Researcher: The target is a DNA topoisomerase (ATP-hydrolyzing) from Microbacterium, possibly just one domain: MTEKQNLQGRRWLLGITLMAAEQASRVLEVCASVEGDDAALNRALCEEFDINPIDAEVVLSLQVRRFTPASIARMRSELAEMERRIELVEEH

The starting binder is a nanobody: EVQLVESGGGLVQPGGSLRLSCTASGMIRGLQRMGWYRQAPGNQRELAATISGFGYTTYADSVKGRFTISRDKNTVYLQMNSLKPEDTAVYYCHLEIRDDSGIFYDYWGQGTQVTVSS

The two are predicted to dock like this:
């Protein structure tokens, strides 16, 4: 994996995390509605959020401390910094 | 197979406005980030604006408050208001796709010229 690929991956992970944290009630509603196993839950999240199974596992692994306004603000700030870092690594 | 078609560039006077659009065609799977980069003569290509698959936007400091990025599925728009001569550049549409294996692919349009001149 190149340095750019690694940074792109971290940015994507942060983006998924932020999306889920800002929509925590929606995530919990999906979880509460699933009657099947873990695979059924993963599929339900994929359908609800239009994400792939690996990204759905990121959502399912979030600690509830991520849902606070302070954590969300920190993640937004970190995302902005990641955008700057990716631009600096990009070769023209 | 993935192609980006840009439009909306042109010549405009300082203080004017332009709206760029870019449509991605082909088989596109996975979450997408789209954006606009620009390159003036003698400069490196730089980010102007991006919008993530989840709607998060990021702007270069030089365009904040004047440019607005928006998206409708596979089409991204850049509304450029209060244009200045320093905004003169070729504007490139950018598409970033993350596939199911977690690999990122970057696609670029051919570019559309924006010229801001009195």
């Amino acid at each position: 994996m190149t340095e750019k690929q690694n940074l792109q991956g971290r940015r994507w992970l942060l983006g998924i995390t932020l999306m889920a944290a800002e929509q925590a009630s929606r995530v919990l509603e999906v979880c509460a509605s699933v009657e099947g196993d873990d695979a059924a839950l993963n599929r339900a999240l994929c359908e609800e959020f239009d994400i792939n199974p690996i990204d759905a596992e990121v959502v399912l692994s979030l600690q509830v401390r991520r849902f606070t306004p302070a954590s969300i603000a920190r993640m937004r700030s970190e995302l902005a910094e990641m955008e700057r870092r990716i631009e600096l690594v990009e070769e023209h | 197979e993935v192609q980006l078609v840009e439009s909306g560039g042109g010549l405009v006077q300082p203080g004017g406005s332009l709206r760029l659009s870019c449509t991605a065609s082909g088989m596109i799977r996975g979450l997408q980030r789209m954006g606009w980069y620009r390159q003036a003569p003698g400069n490196q290509r730089e980010l102007a604006a991006t919008i993530s698959g989840f709607g998060y936007t990021t702007y270069a400091d030089s365009v904040k408050g004047r440019f607005t990025i928006s998206r409708d599925k596979n089409t991204v728009y850049l509304q450029m208001n209060s244009l200045k001569p320093e905004d003169t550049a070729v504007y490139y549409c950018h598409l970033e796709i993350r596939d199911d294996s977690g690999i990122f692919y970057d696609y670029w349009g051919q570019g559309t010229q924006v010229t801001v001149s009195s």

Where does it sit?

Modeller: On a largely helical surface. Its CDR3 loop lies against target K4, Q5, Q8, R11 and W12, while CDR2 covers a hydrophobic patch around target I16 and M19, with acidic E22 and E83 nearby. Numbering is sequential along each chain, not by an antibody scheme. All structures and binding effects here are computed, and none has been checked by experiment.

Researcher: What about T50→E/F104→Y in the binder?

Modeller: T50 in CDR2 grazes target E83. F104 in CDR3 lies against target Q5, Q8, G9 and W12, and its backbone hydrogen-bonds to Q5. The variant is predicted to impair binding, and no reliable pose emerges. Glutamate may repel E83, or the added hydroxyl may fit poorly.

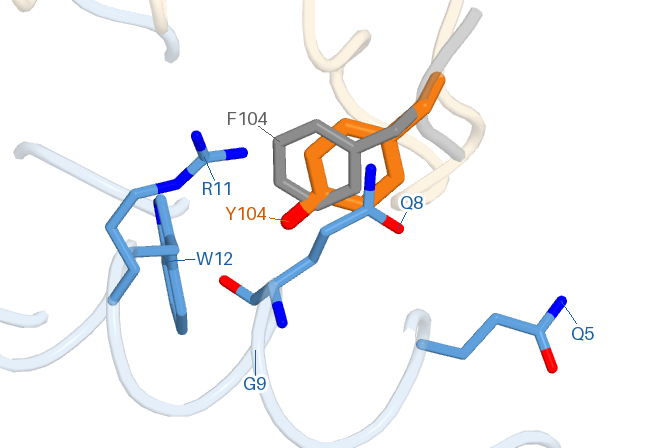
F104→Y beside target Q5, Q8, G9, R11 and W12, with the old side chain gray, the new one orange and target residues blue. Throughout, dashed lines are the polar contacts of just the one model drawn; only those that persist from model to model count as bonds in the text.

Researcher: And T58→R, where the CDR2 threonine rests against target E83?

Modeller: Predicted binding is essentially unchanged. Arginine keeps that contact and adds a salt bridge to target E87, perhaps too exposed to water to gain much. The starting design remains the current lead.

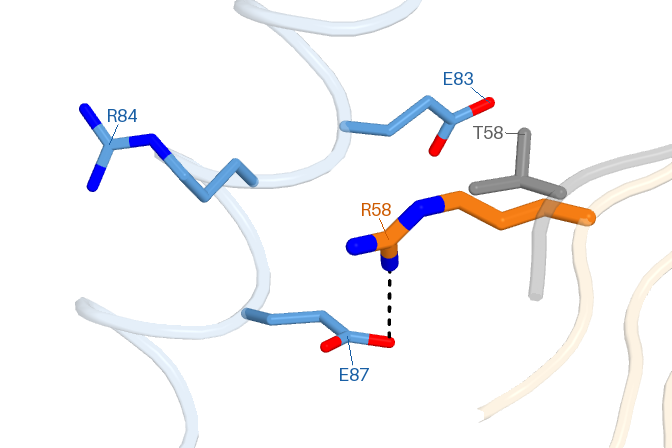
T58→R with target E83, R84 and E87.

Researcher: What does R98→V/D99→E do in CDR3?

Modeller: R98 lies against target W12 and pairs with target D55, while D99 just brushes target N52. This is expected to hurt badly, leaving the binder's placement uncertain. Valine has neither arginine's reach nor its charge, though D99→E could also contribute.

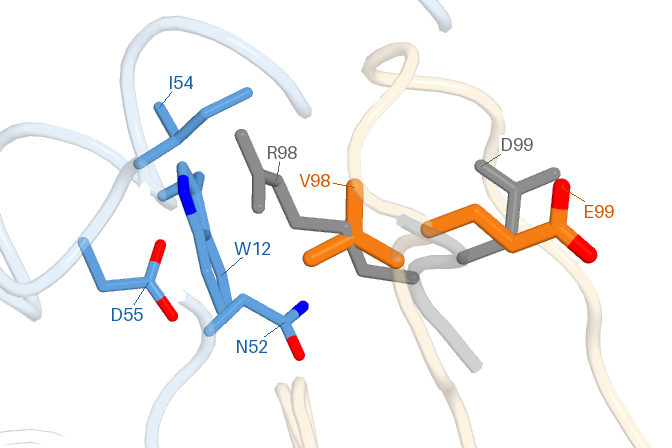
R98→V/D99→E near target W12, N52, I54 and D55.

Researcher: R29 in CDR1 has no persistent target contact. What about R29→S?

Modeller: It is expected neither to help nor to hurt, and is not kept. Serine makes no lasting contact either, consistent with a position outside the interface.

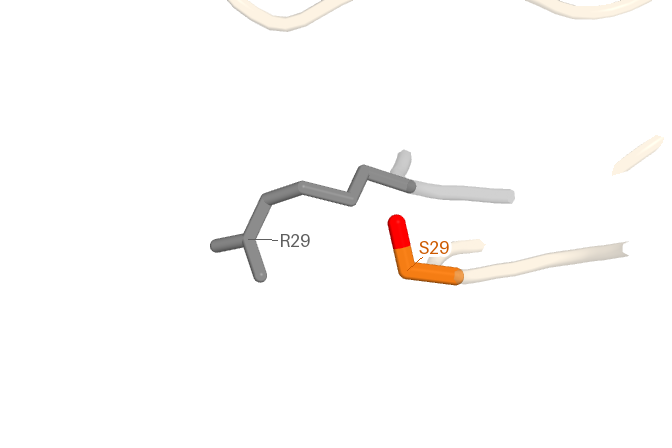
R29→S, with no target residue close enough to draw.

Researcher: How does R33→L/G102→R/F104→P fare?

Modeller: R33 in CDR1 forms a salt bridge with target E83 but presses against the similarly charged target R11. G102 skims target M1 and Q5, and F104 sits against Q5 through W12. The combination is predicted to impair binding severely, with no dependable pose. Leucine cannot pair with E83, and proline lacks both an aromatic ring and a backbone NH, but the effects cannot be separated.

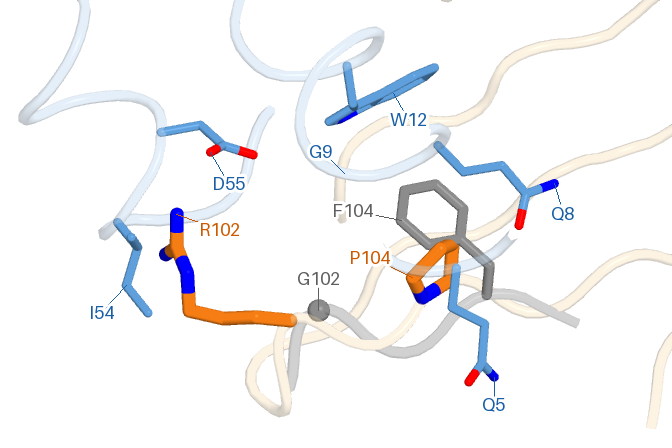
F104→P and G102→R near target Q5, Q8, G9, W12, I54 and D55.

Researcher: What about R33→K alone, at that spot between target R11 and E83?

Modeller: It is predicted to improve binding greatly and becomes the current lead. Lysine remains near R11 but pairs with both E83 and E87. The framework also engages: binder Y37 and L47 meet target E91, and R45 hydrogen-bonds to the backbone of target E90. Some CDR2 packing on target I51, E22 and R76 is lost. The slimmer positive group probably lets the nanobody settle closer to the acidic helix.

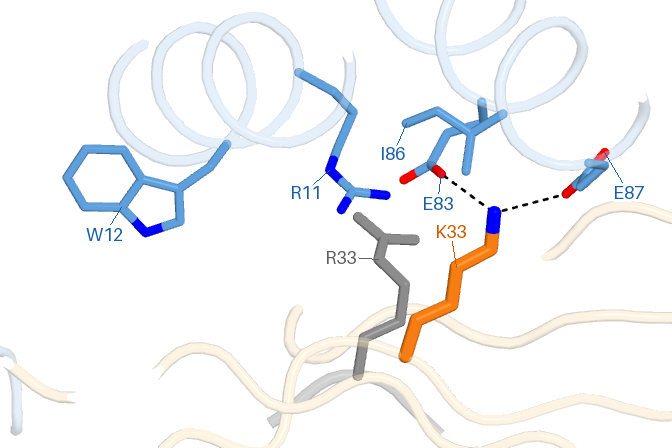
R33→K among target R11, W12, E83, I86 and E87.

Researcher: And Y56→N in CDR2?

Modeller: Tyrosine lies on target L18 and L79 and hydrogen-bonds to target E22. Replacing it is expected to hurt considerably. Asparagine only grazes target L18, M19 and E22. Binder K33 also loses its E87 salt bridge, and Y37 its packing on E90 and E91. The shorter side chain seems unable to hold this edge of the interface.

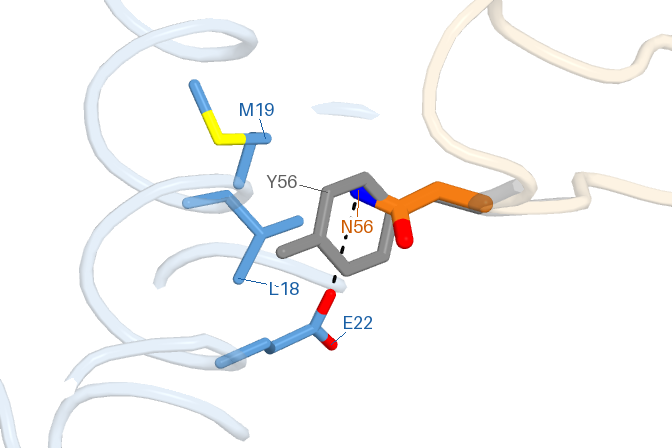
Y56→N near target L18, M19 and E22, with the old binder superimposed on the new pose.

Researcher: What happens with Y56→F/E96→Y?

Modeller: Y56 supplies that bond to E22, while E96 in CDR3 hydrogen-bonds to target Q8 and pairs with target R11. Together the substitutions are predicted to impair binding sharply, and the pose is unresolved. Phenylalanine keeps the ring without the hydroxyl, and tyrosine at 96 swaps charge for bulk. Either could be responsible.

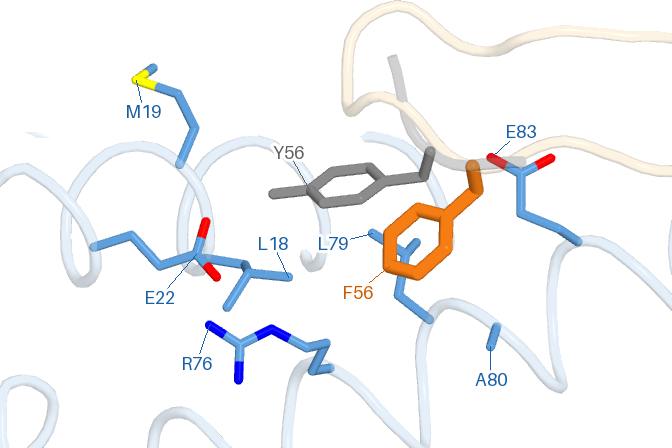
Y56→F with target L18, M19, E22, R76, L79, A80 and E83.

Researcher: And R98→L/F104→Q?

Modeller: Both original residues touch target W12, with F104 also covering Q5, Q8 and G9. The variant is expected to hurt substantially and yields no trustworthy complex. Arginine and phenylalanine both offer flat groups suited to tryptophan, so losing them together plausibly loosens CDR3.

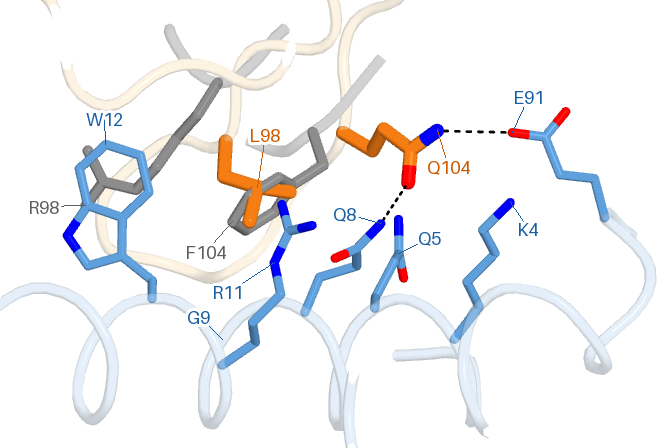
F104→Q/R98→L near target K4, Q5, Q8, G9, R11, W12 and E91.

Researcher: What about R29→S/L31→I/T58→R?

Modeller: In the current lead, R29 and L31 in CDR1 make no sustained contact, and T58 rests on target E87. This set is predicted to improve binding, and all three carry forward. R58 lies along E83 and E87, forming a salt bridge with E87, which binder K33 and T50 release. Binder Y37 gains a hydrogen bond to target E90, and F54 and Y56 regain packing on target I51 and E22. S29 and I31 stay clear. Arginine suits the acidic surface, but it was neutral alone earlier, so no single substitution earns the credit.

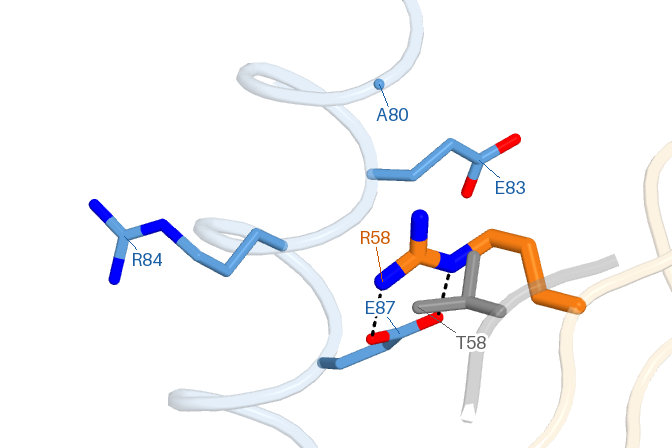
T58→R with target A80, E83, R84 and E87.

Researcher: How about R58→V/F104→Y?

Modeller: R58 holds the E87 salt bridge, and F104 spans target Q5, Q8, G9 and W12. Changing both is expected to hurt a great deal. Valine touches only E83, and tyrosine only Q8, hydrogen-bonding to its backbone. Binder K33 and Y37 pick up E87, but packing on target I51 and E22 disappears. The new polar bonds apparently cannot repay the lost contacts.

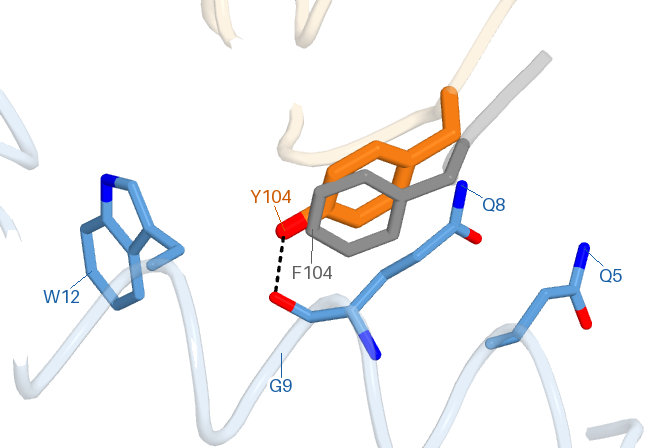
F104→Y beside target Q5, Q8, G9 and W12.

Researcher: And Y56→L/R58→E/F104→L?

Modeller: These residues contact target L18 and E22, E83 and E87, and the Q5 to W12 stretch, respectively. The variant is predicted to impair binding heavily, with no clear pose. Two aromatic rings go, and a negative charge would face two glutamates; any of these might matter.

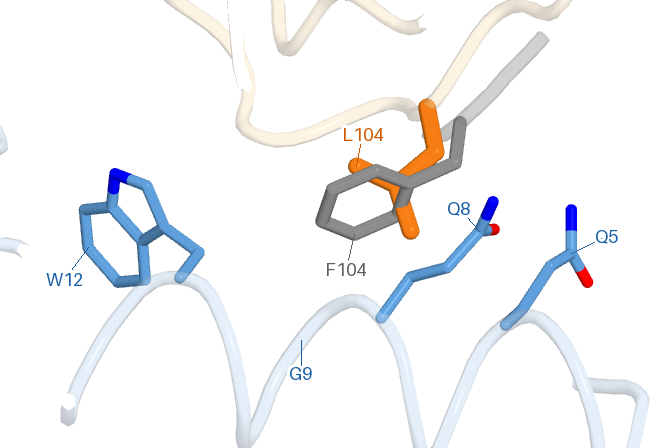
F104→L beside target Q5, Q8, G9 and W12.

Researcher: What does T50→N/S52→N do in CDR2?

Modeller: Binder T50 scarcely reaches target E87, and S52 has no regular partner. The pair is expected to help, and joins the current lead. Binder N50 hydrogen-bonds to E87, while binder N52 remains out of contact. Framework Q44 gains a hydrogen bond to target H92, though Y56 loses packing on E22. An amide donating to a carboxylate is a plausible explanation, but neither substitution is tested alone.

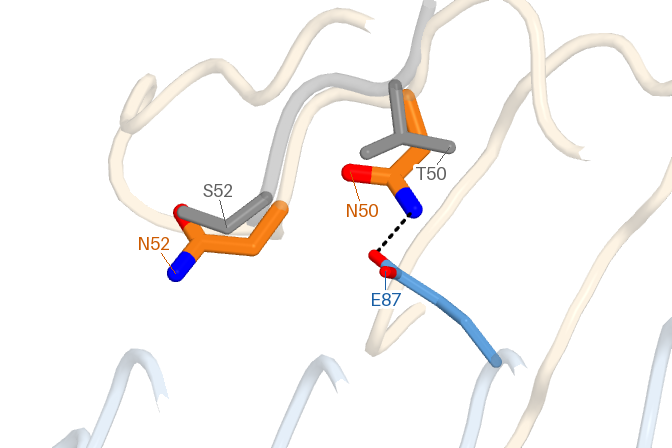
T50→N/S52→N with target E87.

Researcher: I103 in CDR3 only brushes target Q5. What about I103→V?

Modeller: No real change in binding is predicted, so isoleucine stays. Valine brushes Q5 too, and probably supports the loop similarly. The bond from binder Q44 to target H92 disappears at no evident cost.

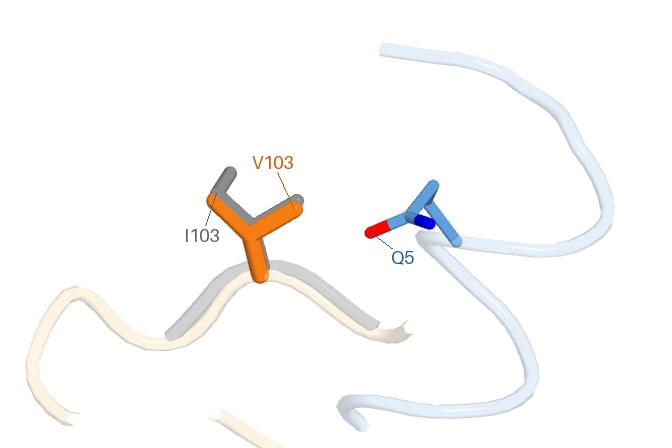
I103→V with target Q5.

Researcher: And G102→Y/I103→T/F104→M?

Modeller: G102 and I103 skim target Q5, while F104 fits against Q5, Q8, G9 and W12. This is expected to hurt severely, and the binder has no well-defined position. Replacing glycine may strain the loop, and flexible methionine may substitute poorly for a flat ring.

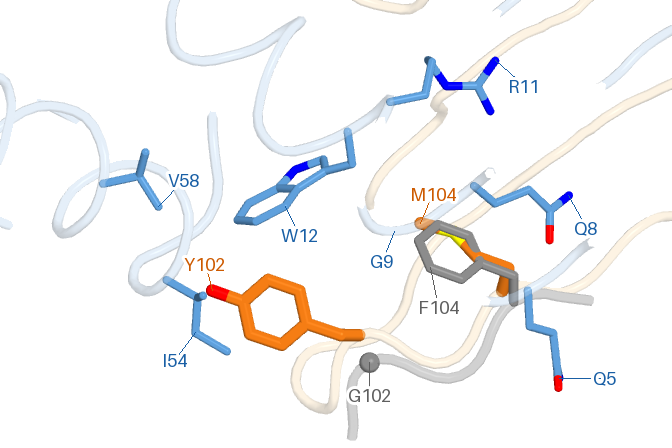
F104→M and G102→Y near target Q5, Q8, G9, R11, W12, I54 and V58.

Researcher: What about I103→G alone, at that light contact with Q5?

Modeller: Glycine is predicted to impair binding. It makes no consistent contact, and neighboring F104 loses its packing on Q5. Since valine is tolerated, a branched side chain here may steady the loop that presents F104.

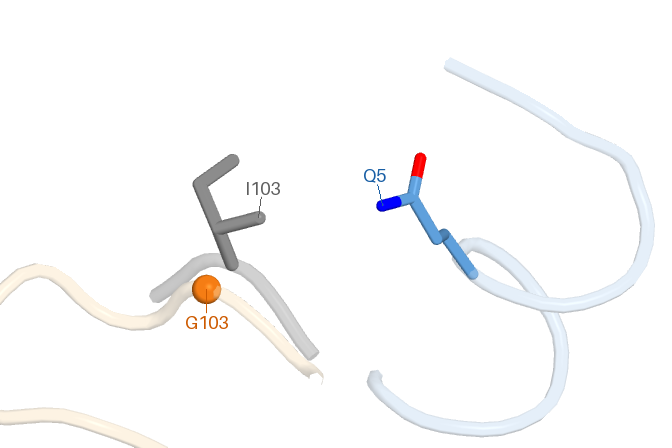
I103→G with target Q5.

Researcher: How does Y56→K/R58→Y/E96→D fare?

Modeller: Y56 bonds to target E22 and R58 pairs with E87. E96 engages target Q8 and R11, although it lies near the similarly charged E90. The variant is expected to hurt markedly, with no credible pose. Tyrosine cannot keep the E87 salt bridge, lysine lacks Y56's ring, and aspartate may fall short of R11. Their individual costs are unknown.

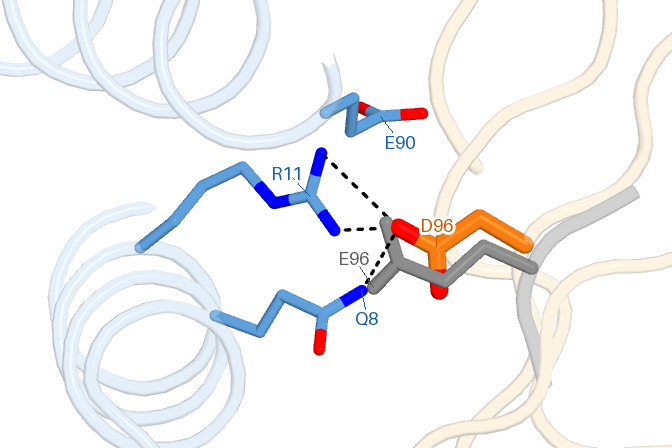
E96→D among target Q8, R11 and E90.

Researcher: And Y56→A/R98→V?

Modeller: Y56 hydrogen-bonds to target E22, and R98 leans on target W12. This is predicted to impair binding greatly, and no convincing complex results. Both replacements are probably too short to reach those partners.

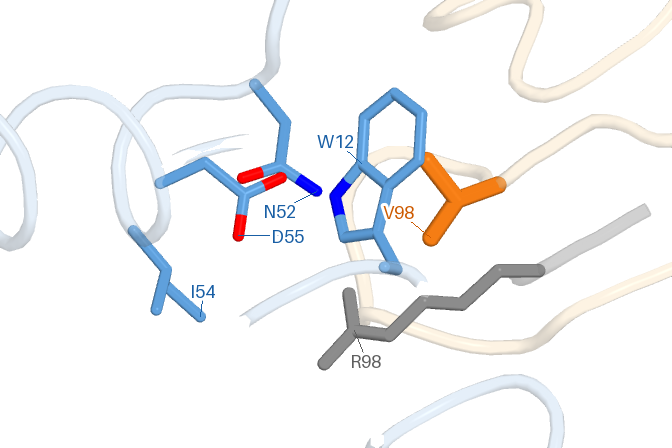
R98→V near target W12, N52, I54 and D55.

Researcher: Which design comes out best overall?

Modeller: The one carrying R29→S/L31→I/R33→K/T50→N/S52→N/T58→R. It has a confidently modelled interface and is predicted to bind far better than the start: EVQLVESGGGLVQPGGSLRLSCTASGMISGIQKMGWYRQAPGNQRELAANINGFGYTRYADSVKGRFTISRDKNTVYLQMNSLKPEDTAVYYCHLEIRDDSGIFYDYWGQGTQVTVSS

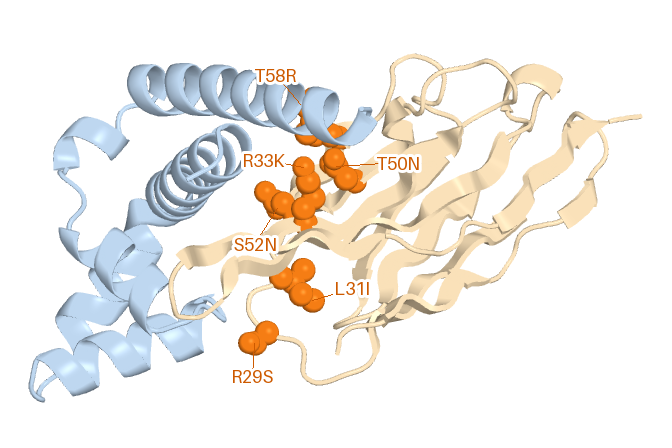
The final complex, with the target pale blue, the binder pale orange and side chains that differ from the start as orange spheres.

Researcher: So what does this target want from a binder?

Modeller: The predictions favor positive charges and hydrogen-bond donors facing its acidic helix. Binder K33, the clearest single gain over its predecessor, ends up pairing with target E83 and E90. R58 and N50 meet target E87, while Y37, R45, L47 and H94 engage target E90 and E91.

Across the site, they favor aromatic F104 and long R98 against target W12, with acidic E96 and D106 pairing with target R11 and K4. Binder F54 covers target I16, M19 and I51, and tyrosine at 56 reaches target E22. The support for F104, R98 and E96 comes from contacts and combined substitutions, while F54 and D106 are never varied.

The predictions argue against shortening Y56, putting glycine at 103 and, less directly, replacing F104, R98 or E96 or adding acidic side chains opposite target E83 and E87.